The target was an acyl carrier protein from Actinomycetes, and the binder was a nanobody (VHH). Each effect on binding described here came from a structure prediction model, as did each structure, and none was measured in a laboratory.

Target sequence: MSTDTIEAVRGVVAQHAALERDPATLAPDDDLFDAGMTSHRSVNLMMALEEELDVEFPDSALTRETFTSLRSIATAVDQVRG

Starting binder: QVQLQESGGGLVQAGGSLTLSCAVSGLPGKYYAVGWFRQAPGKEREFVAAISLRGGSTYYTDSVKGRFTISRDNAKNTVFLQMNSLKPEDTAVYYCAAGSVLAIDEVTDEDAIDYWGQGTQVTVSS

Structure prediction before any mutation:
């Protein structure tokens, strides 16, 4: 997993998740739900990640565990890309 | 605008069956789960069952496993709850509910739900 993927995810979060916290201040392991990720914000984020990063997550990856942090999302993105 | 419209509630004898339907319109995208909560008199609203719209994964609270089956008809945007072997304890108002797939599981709190139906009464007589 590369820091490029974490930063791509951060950009999508900044653009689409509408978190109350500035995404630039999130450490890779910071909990996004503690940072204000709500149900509908997570829907927007999942949609934006698949569209902007051109990936299709397997259904098994669409879990709270996967979407807890920038790093966990980036790991799932890298795994889809192979 | 999102609308969730329940139907199929009513009065039934213990041991009987009912099917609830939830007509779903206006949900933005395929990252939602749709399901059912219920509220018995004097109790908090509790999770019953849910189905993810994208992958069709199903989730049930322990007290209904083996008796209730959730399913969907994506072509008609309808979610069904088949309730078998009904008990007086199942008496409640049943609410259709929708939230992110990340928020719906076997212990989902109602605070994670973005959209609610108006509810349909199910009464199971002994």
């Amino acid at each position: 997993m590369s820091t490029d993927t974490i930063e791509a995810v951060r950009g999508v979060v900044a653009q689409h998740a509408a978190l109350e916290r500035d995404p630039a201040t999130l450490a890779p392991d910071d909990d996004l739900f503690d940072a204000g990720m709500t149900s509908h914000r997570s829907v927007n984020l999942m949609m934006a990640l698949e569209e902007e990063l051109d990936v299709e997550f397997p259904d098994s990856a669409l879990t709270r565990e996967t979407f807890t942090s920038l790093r966990s999302i980036a790991t799932a993105v890298d795994q889809v890309r192979g | 605008q999102v609308q969730l419209q329940e139907s199929g509630g009513g009065l039934v004898q213990a041991g009987g069956s009912l099917t609830l339907s939830c007509a779903v319109s206006g949900l933005p995208g395929k990252y939602y789960a749709v399901g059912w909560f219920r509220q018995a008199p004097g109790k908090e609203r509790e999770f019953v069952a849910a189905i993810s719209l994208r992958g069709g994964s199903t989730y049930y609270t322990d007290s209904v496993k083996g008796r209730f089956t959730i399913s969907r008809d994506n072509a008609k945007n309808t979610v069904f709850l088949q309730m078998n072997s009904l008990k007086p304890e199942d008496t409640a108002v049943y609410y259709c509910a929708a939230g992110s797939v990340l928020a719906i599981d076997e212990v989902t709190d109602e605070d994670a739900i973005d959209y609610w139906g108006q509810g349909t009464q199910v009464t199971v007589s002994s």

Residues are numbered sequentially along each chain, without an antibody numbering scheme. The site was largely helical. It comprised a polar edge (target S39, H40 and S42), a hydrophobic patch (target F33, V43, M46, M47, L62 and F67) and an acidic flank (target E50 and D59). Each candidate was made by changing the best binder so far, termed the parent, and was compared with it.

The first candidate carried V34M in CDR1 and I104V and A112N in CDR3. V34 and I104 had made no lasting target contact, and A112 had grazed target S39. Given these changes, the variant was expected to fall far short of the parent in binding. None of the new residues engaged the target, but the pose shifted and binder Y31 lost target V43 and E50. The damage was presumably indirect, and the starting binder remained the parent.

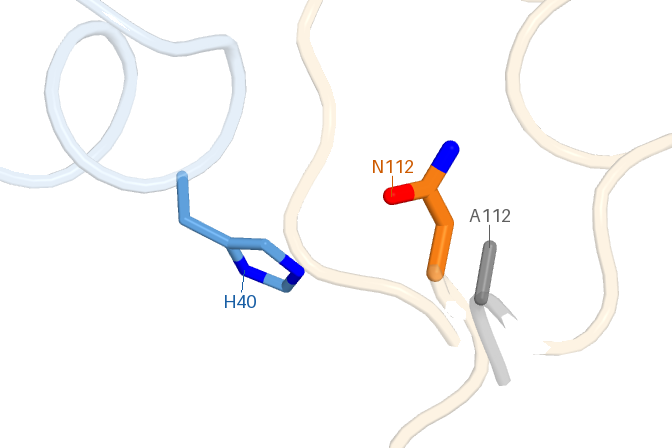
A112N near target H40, with the old binder laid onto the new pose (old side chain gray, new orange, target residues blue). Each close-up shows one of several predicted models, with close polar atoms joined by dashes; the text counts only contacts that most of the models share.

Candidate 2 combined G29P in CDR1 with G55L in CDR2. G29 had no stable contact, and G55 had only brushed target D59. Predicted binding went up relative to the parent. Neither new residue added a contact, but binder K30 formed a salt bridge with target E50 and a hydrogen bond to the F57 backbone, both previously made by binder R54, and lay against target L62. Replacing flexible glycines may have settled the loops in this arrangement. Both changes were carried forward.

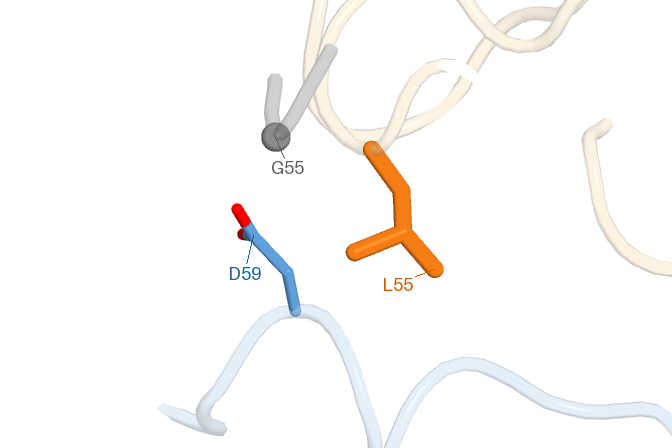
G55L beside target D59.

Candidate 3 introduced Y32W, S57D and E110L. Of the old residues, only Y32 had touched the target, at V43. For this variant, the interface was predicted to bind worse. W32 still rested on target V43, while D57 and L110 made no contact. Binder E106 gained a salt bridge to target R64, but binder Y31 lost target L62 and binder L102 lost target S42. Looser packing may have outweighed the new charge pair, and the changes were dropped.

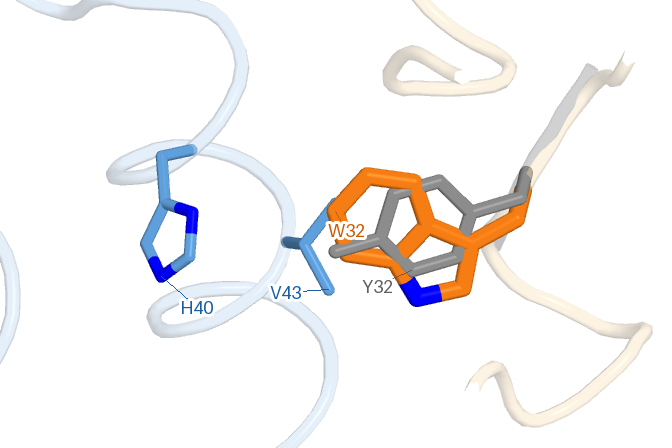
Y32W with target H40 and V43.

Candidate 4 carried Y31L, V101L and L102G. Y31 had covered target V43, M46, M47 and L62 and hydrogen-bonded to E50. V101 had leaned on target M46, and L102 had nestled among target F33, S42, M46, L62, T63 and F67. With these changes in place, modelled binding was much weaker than for the parent. No reliable pose emerged. Removing both the tyrosine ring and the L102 side chain probably left the hydrophobic patch poorly covered.

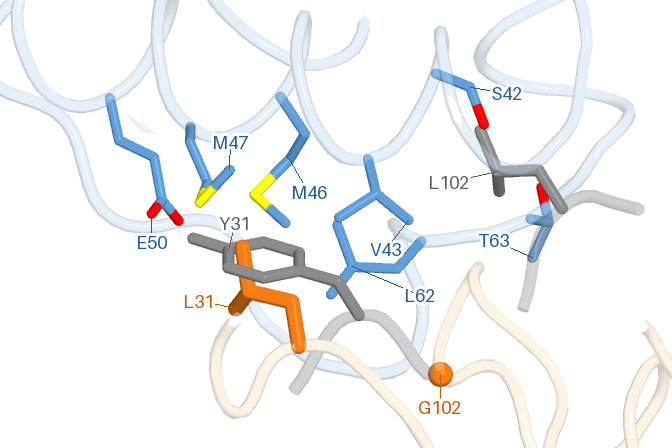
Y31L and L102G with target S42, V43, M46, M47, E50, L62 and T63.

In candidate 5, Y31F and Y32F removed the hydroxyls from the rings over target V43, including the one bonded to E50. S100N replaced a serine that hydrogen-bonded to target S42 and, through its backbone, to S39. Once these were introduced, the computed interaction weakened sharply, and the binder could not be placed with confidence. A lost bond to target E50 or crowding near S42 could have contributed, but the effects were not separable.

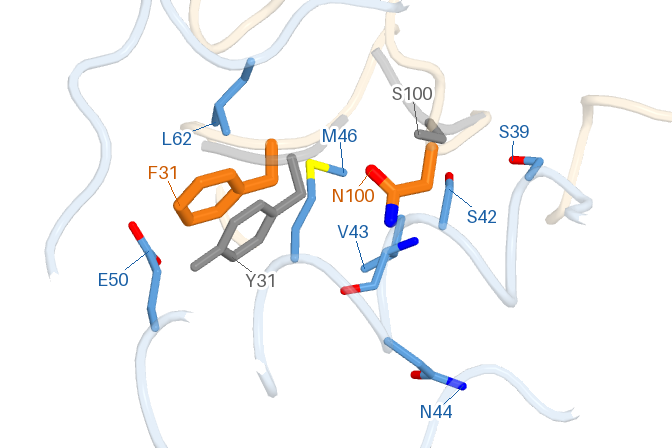
Y31F and S100N, laid onto the parent's pose, with target S39, S42, V43, N44, M46, E50 and L62.

Candidate 6 placed lysine at Y31, on the hydrophobic patch, and at R54, which had formed a salt bridge with target D59. If the binder took on Y31K and R54K, its engagement was predicted to be severely impaired. K31 kept target V43, M46 and M47 and paired with E50, but K54 left target D59 for T63. Binder K30 also lost target E50, F57 and L62. The adjacent lysines may have competed for one carboxylate, so that the new salt bridge merely displaced an existing one.

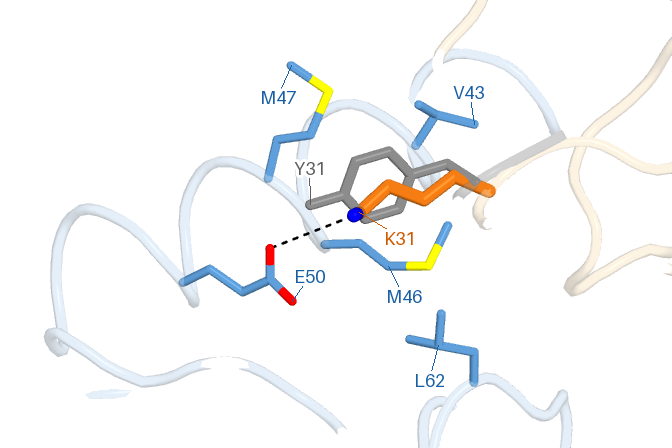
Y31K with target V43, M46, M47, E50 and L62.

Candidate 7 carried R54A, S100F and V101I, at residues that had respectively paired with target D59, bonded to S39 and S42, and touched M46. The variant was expected to bind far less well than the parent, and it yielded no dependable pose. Alanine cannot form a salt bridge, and phenylalanine was plausibly too bulky and nonpolar for the serine's position.

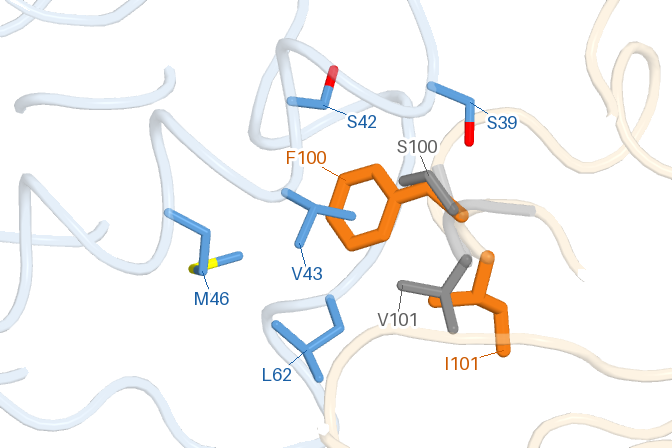
S100F and V101I with target S39, S42, V43, M46 and L62.

Candidate 8 paired Y31A with D114N. Y31 had spanned the patch to target E50, while D114, in CDR3, had hydrogen-bonded to target S39 and the H40 backbone. Predicted binding fell steeply, leaving the pose uncertain. Losing the ring and neutralizing the aspartate likely weakened two separate parts of the interface at once.

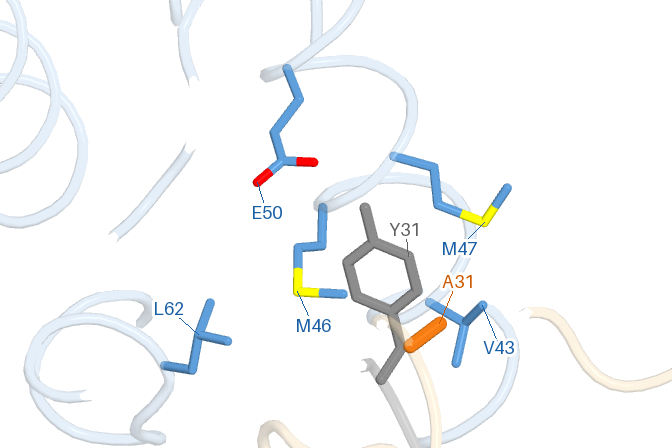
Y31A with target V43, M46, M47, E50 and L62.

Candidate 9 made the changes Y31R, Y32F and V101L. The tyrosines had shared target V43, and Y31 and V101 had shared M46. The modelled interface bound much worse, with no trustworthy pose. Although arginine could in principle pair with target E50, it may have been a poor substitute for an aromatic ring on a mostly nonpolar surface.

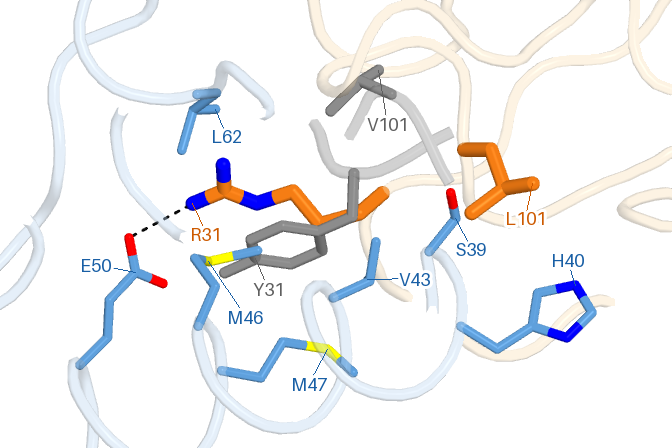
Y31R and V101L with target S39, H40, V43, M46, M47, E50 and L62.

Candidate 10 combined Y32W, G99L and E110L. Y32 had rested on target V43, G99 had skimmed S39, and E110 had no steady partner. With these in place, predicted binding was stronger than for the parent. W32 spread across target S39, H40 and V43, whereas L99 and L110 added no contacts. Binder A112 formed a backbone-to-backbone hydrogen bond with target S39, and binder D114 gained bonds to target T38 and the S39 backbone, although some packing by binder Y31, R54 and L102 was lost.

Candidate 3 had also carried Y32W and E110L, so the difference lay in adding G99L, omitting S57D, or both. L99 may have steadied CDR3 against the polar edge. This candidate became the parent.

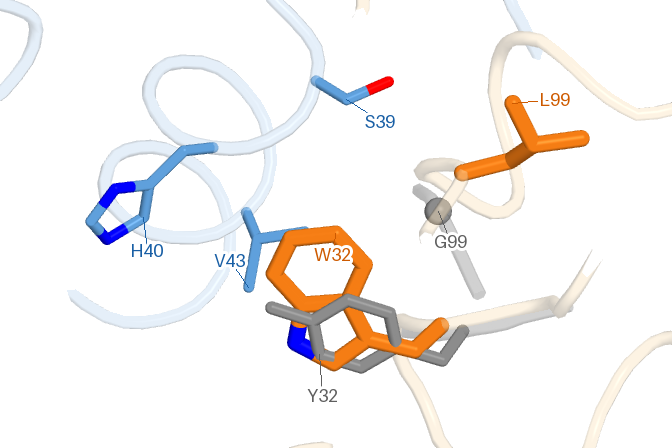
Y32W and G99L with target S39, H40 and V43.

Candidate 11 carried K30V, A98S and V101Y. K30 had engaged target E50, F57 and L62, while A98 had been marginally in touch with target S39, and V101 with M46 and L62. Once the changes were introduced, the predicted interaction weakened greatly, and no convincing pose was found. Valine lacks the reach and charge of lysine, and a tyrosine at 101 may have crowded the interface.

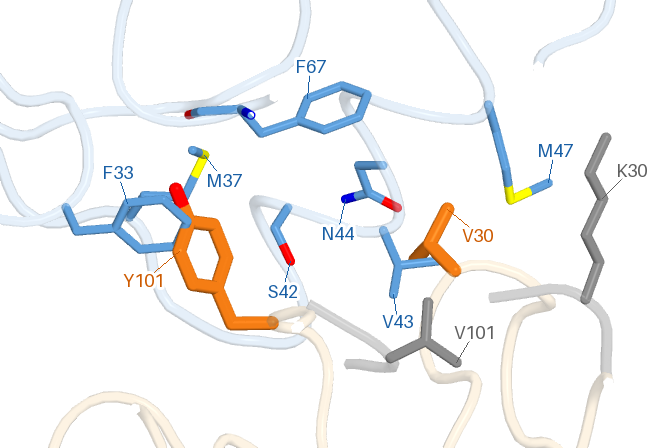
K30V and V101Y, laid onto the parent's pose, with target F33, M37, S42, V43, N44, M47 and F67.

Candidate 12 altered CDR3 with S100V, E106G and Y115I. S100 had hydrogen-bonded to target S39 and S42, E106 had grazed R64, and Y115 had packed against and bonded to H40. Engagement was predicted to be heavily impaired. V100 touched target S39 and V43 without hydrogen bonding, and G106 and I115 made no contact. Binder D114 also lost its bonds to the backbone of target S39 and H40. Nonpolar contact apparently could not replace the polar network.

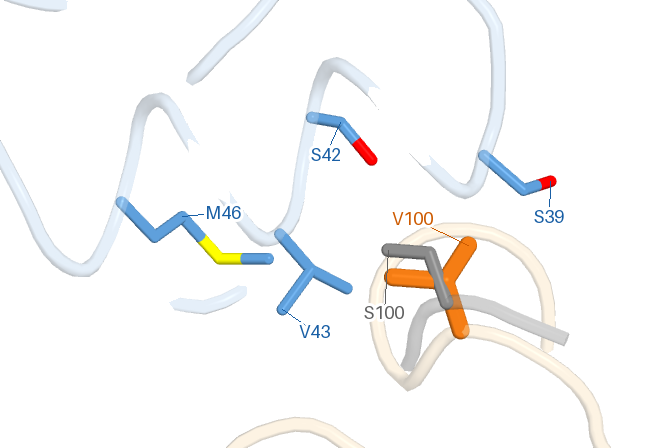
S100V with target S39, S42, V43 and M46.

Candidate 13 carried L55Y and D114N. L55 had come to rest against target D59, and D114 had bonded to target T38 and the backbone of S39 and H40. Given these changes, the variant was expected to lag far behind the parent. Y55 gained a hydrogen bond to target D59, but N114 retained only packing on H40, which binder W32 lost. A carboxylate suits the exposed backbone NH groups at the start of a helix, and the neutral amide probably served less well.

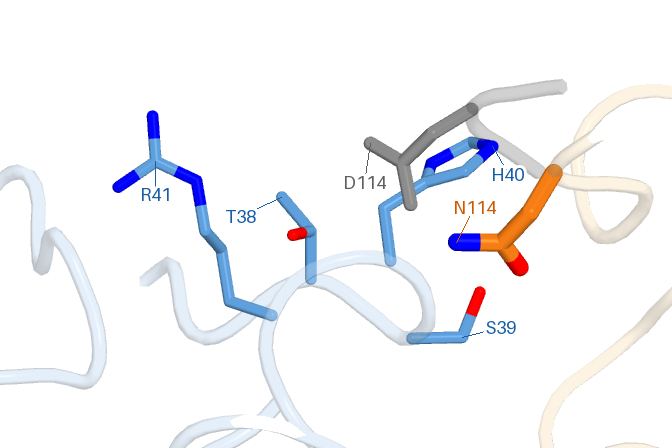
D114N with target T38, S39, H40 and R41.

Candidate 14 combined L55S, at the contact with target D59, and A112N, at the backbone bond to target S39. Computed binding went down. S55 made no lasting contact. N112 kept the backbone bond and touched target T38, but binder D114 lost its bond to the target S39 backbone. The shorter side chain at 55 or a disturbed polar edge could explain the decline.

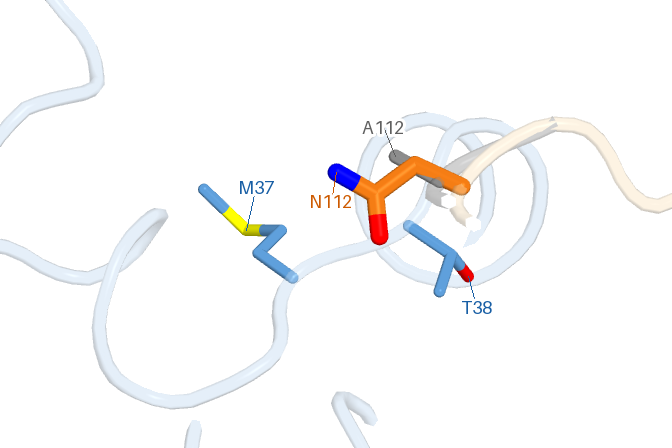
A112N with target M37 and T38.

Candidate 15 carried Y31F, V101I and D114W. Y31 had covered the patch and bonded to target E50, V101 had brushed M46 and L62, and D114 had held T38, S39 and H40. The interface was predicted to bind worse. F31 preserved the ring's packing and, like I101, reached target L62, while W114 lay against target H40. The hydrogen bonds from binder positions 31, 112 and 114 disappeared. Added packing may have partly compensated, since the decline was smaller than in either D114N candidate.

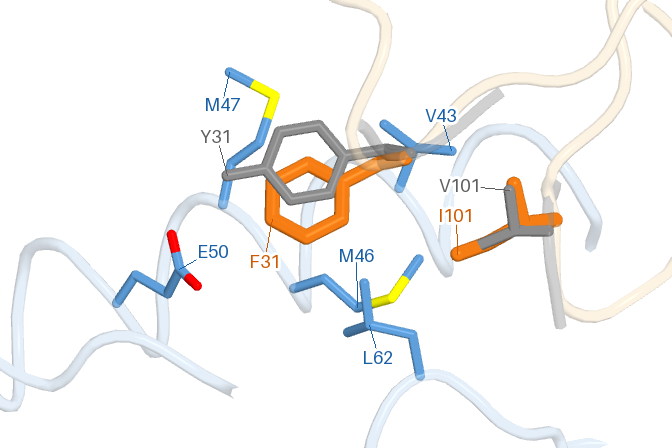
Y31F and V101I with target V43, M46, M47, E50 and L62.

Candidate 16 paired A103G with A112N. A103 had no stable contact, and A112 had made the backbone bond to target S39. With both in place, modelled binding was much weaker than for the parent. The pose shifted, with G103 bonding to the backbone of target L62 and N112 to target H40, while binder K30 lost target E50, F57 and L62. A more flexible CDR3 may have allowed this rearrangement.

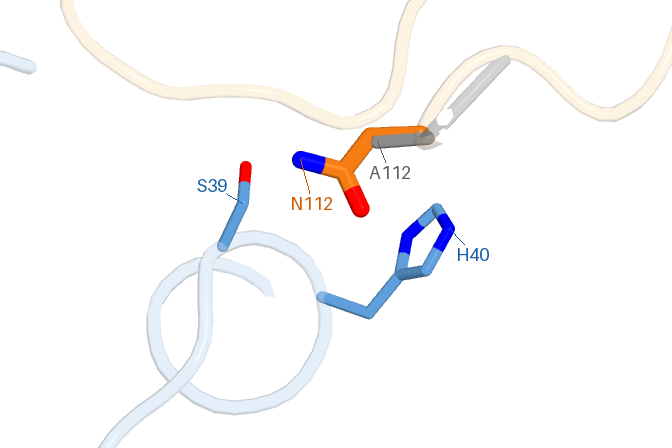
A112N near target S39 and H40, with the old binder laid onto the new pose.

The best design overall was candidate 10, which carried G29P, Y32W, G55L, G99L and E110L. It had a confidently modelled interface and was predicted to bind far better than the starting binder.

Final binder: QVQLQESGGGLVQAGGSLTLSCAVSGLPPKYWAVGWFRQAPGKEREFVAAISLRLGSTYYTDSVKGRFTISRDNAKNTVFLQMNSLKPEDTAVYYCAALSVLAIDEVTDLDAIDYWGQGTQVTVSS

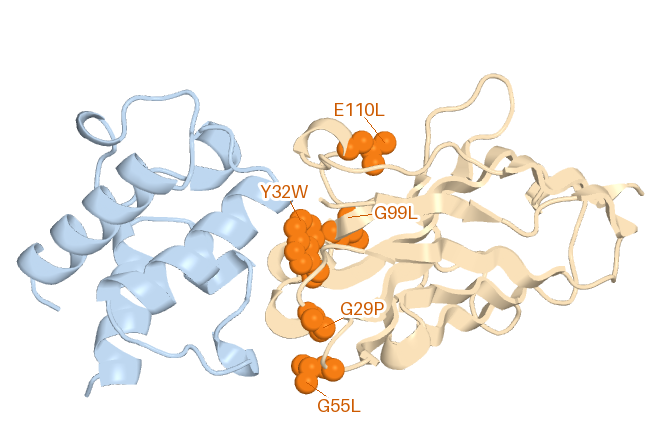
The final complex, with the target pale blue, the binder pale orange and side chains that differ from the start as orange spheres.

Because changes always came in groups, preferences at single positions remained inferences. On the target's hydrophobic patch, the predictions favored binder Y31 across V43, M46 and M47 with its hydroxyl on E50, a large aromatic at 32, and leucine at 102 against M46, L62, T63 and F67. On the acidic flank, they favored binder K30 paired with target E50 and binder R54 with target D59. On the polar edge, they favored a small hydroxyl at binder position 100 for target S39 and S42, alanine at 112, aspartate at 114 for target T38 and the adjoining backbone, and tyrosine at 115 for target H40.

Both predicted gains included the replacement of loop glycines and left these anchoring residues in place, apart from enlarging the ring at 32. The predictions argued against removing the ring at 31 or putting a positive charge there, shrinking L102, enlarging S100 or A112, and exchanging the charges at 30, 54 or 114 for neutral side chains.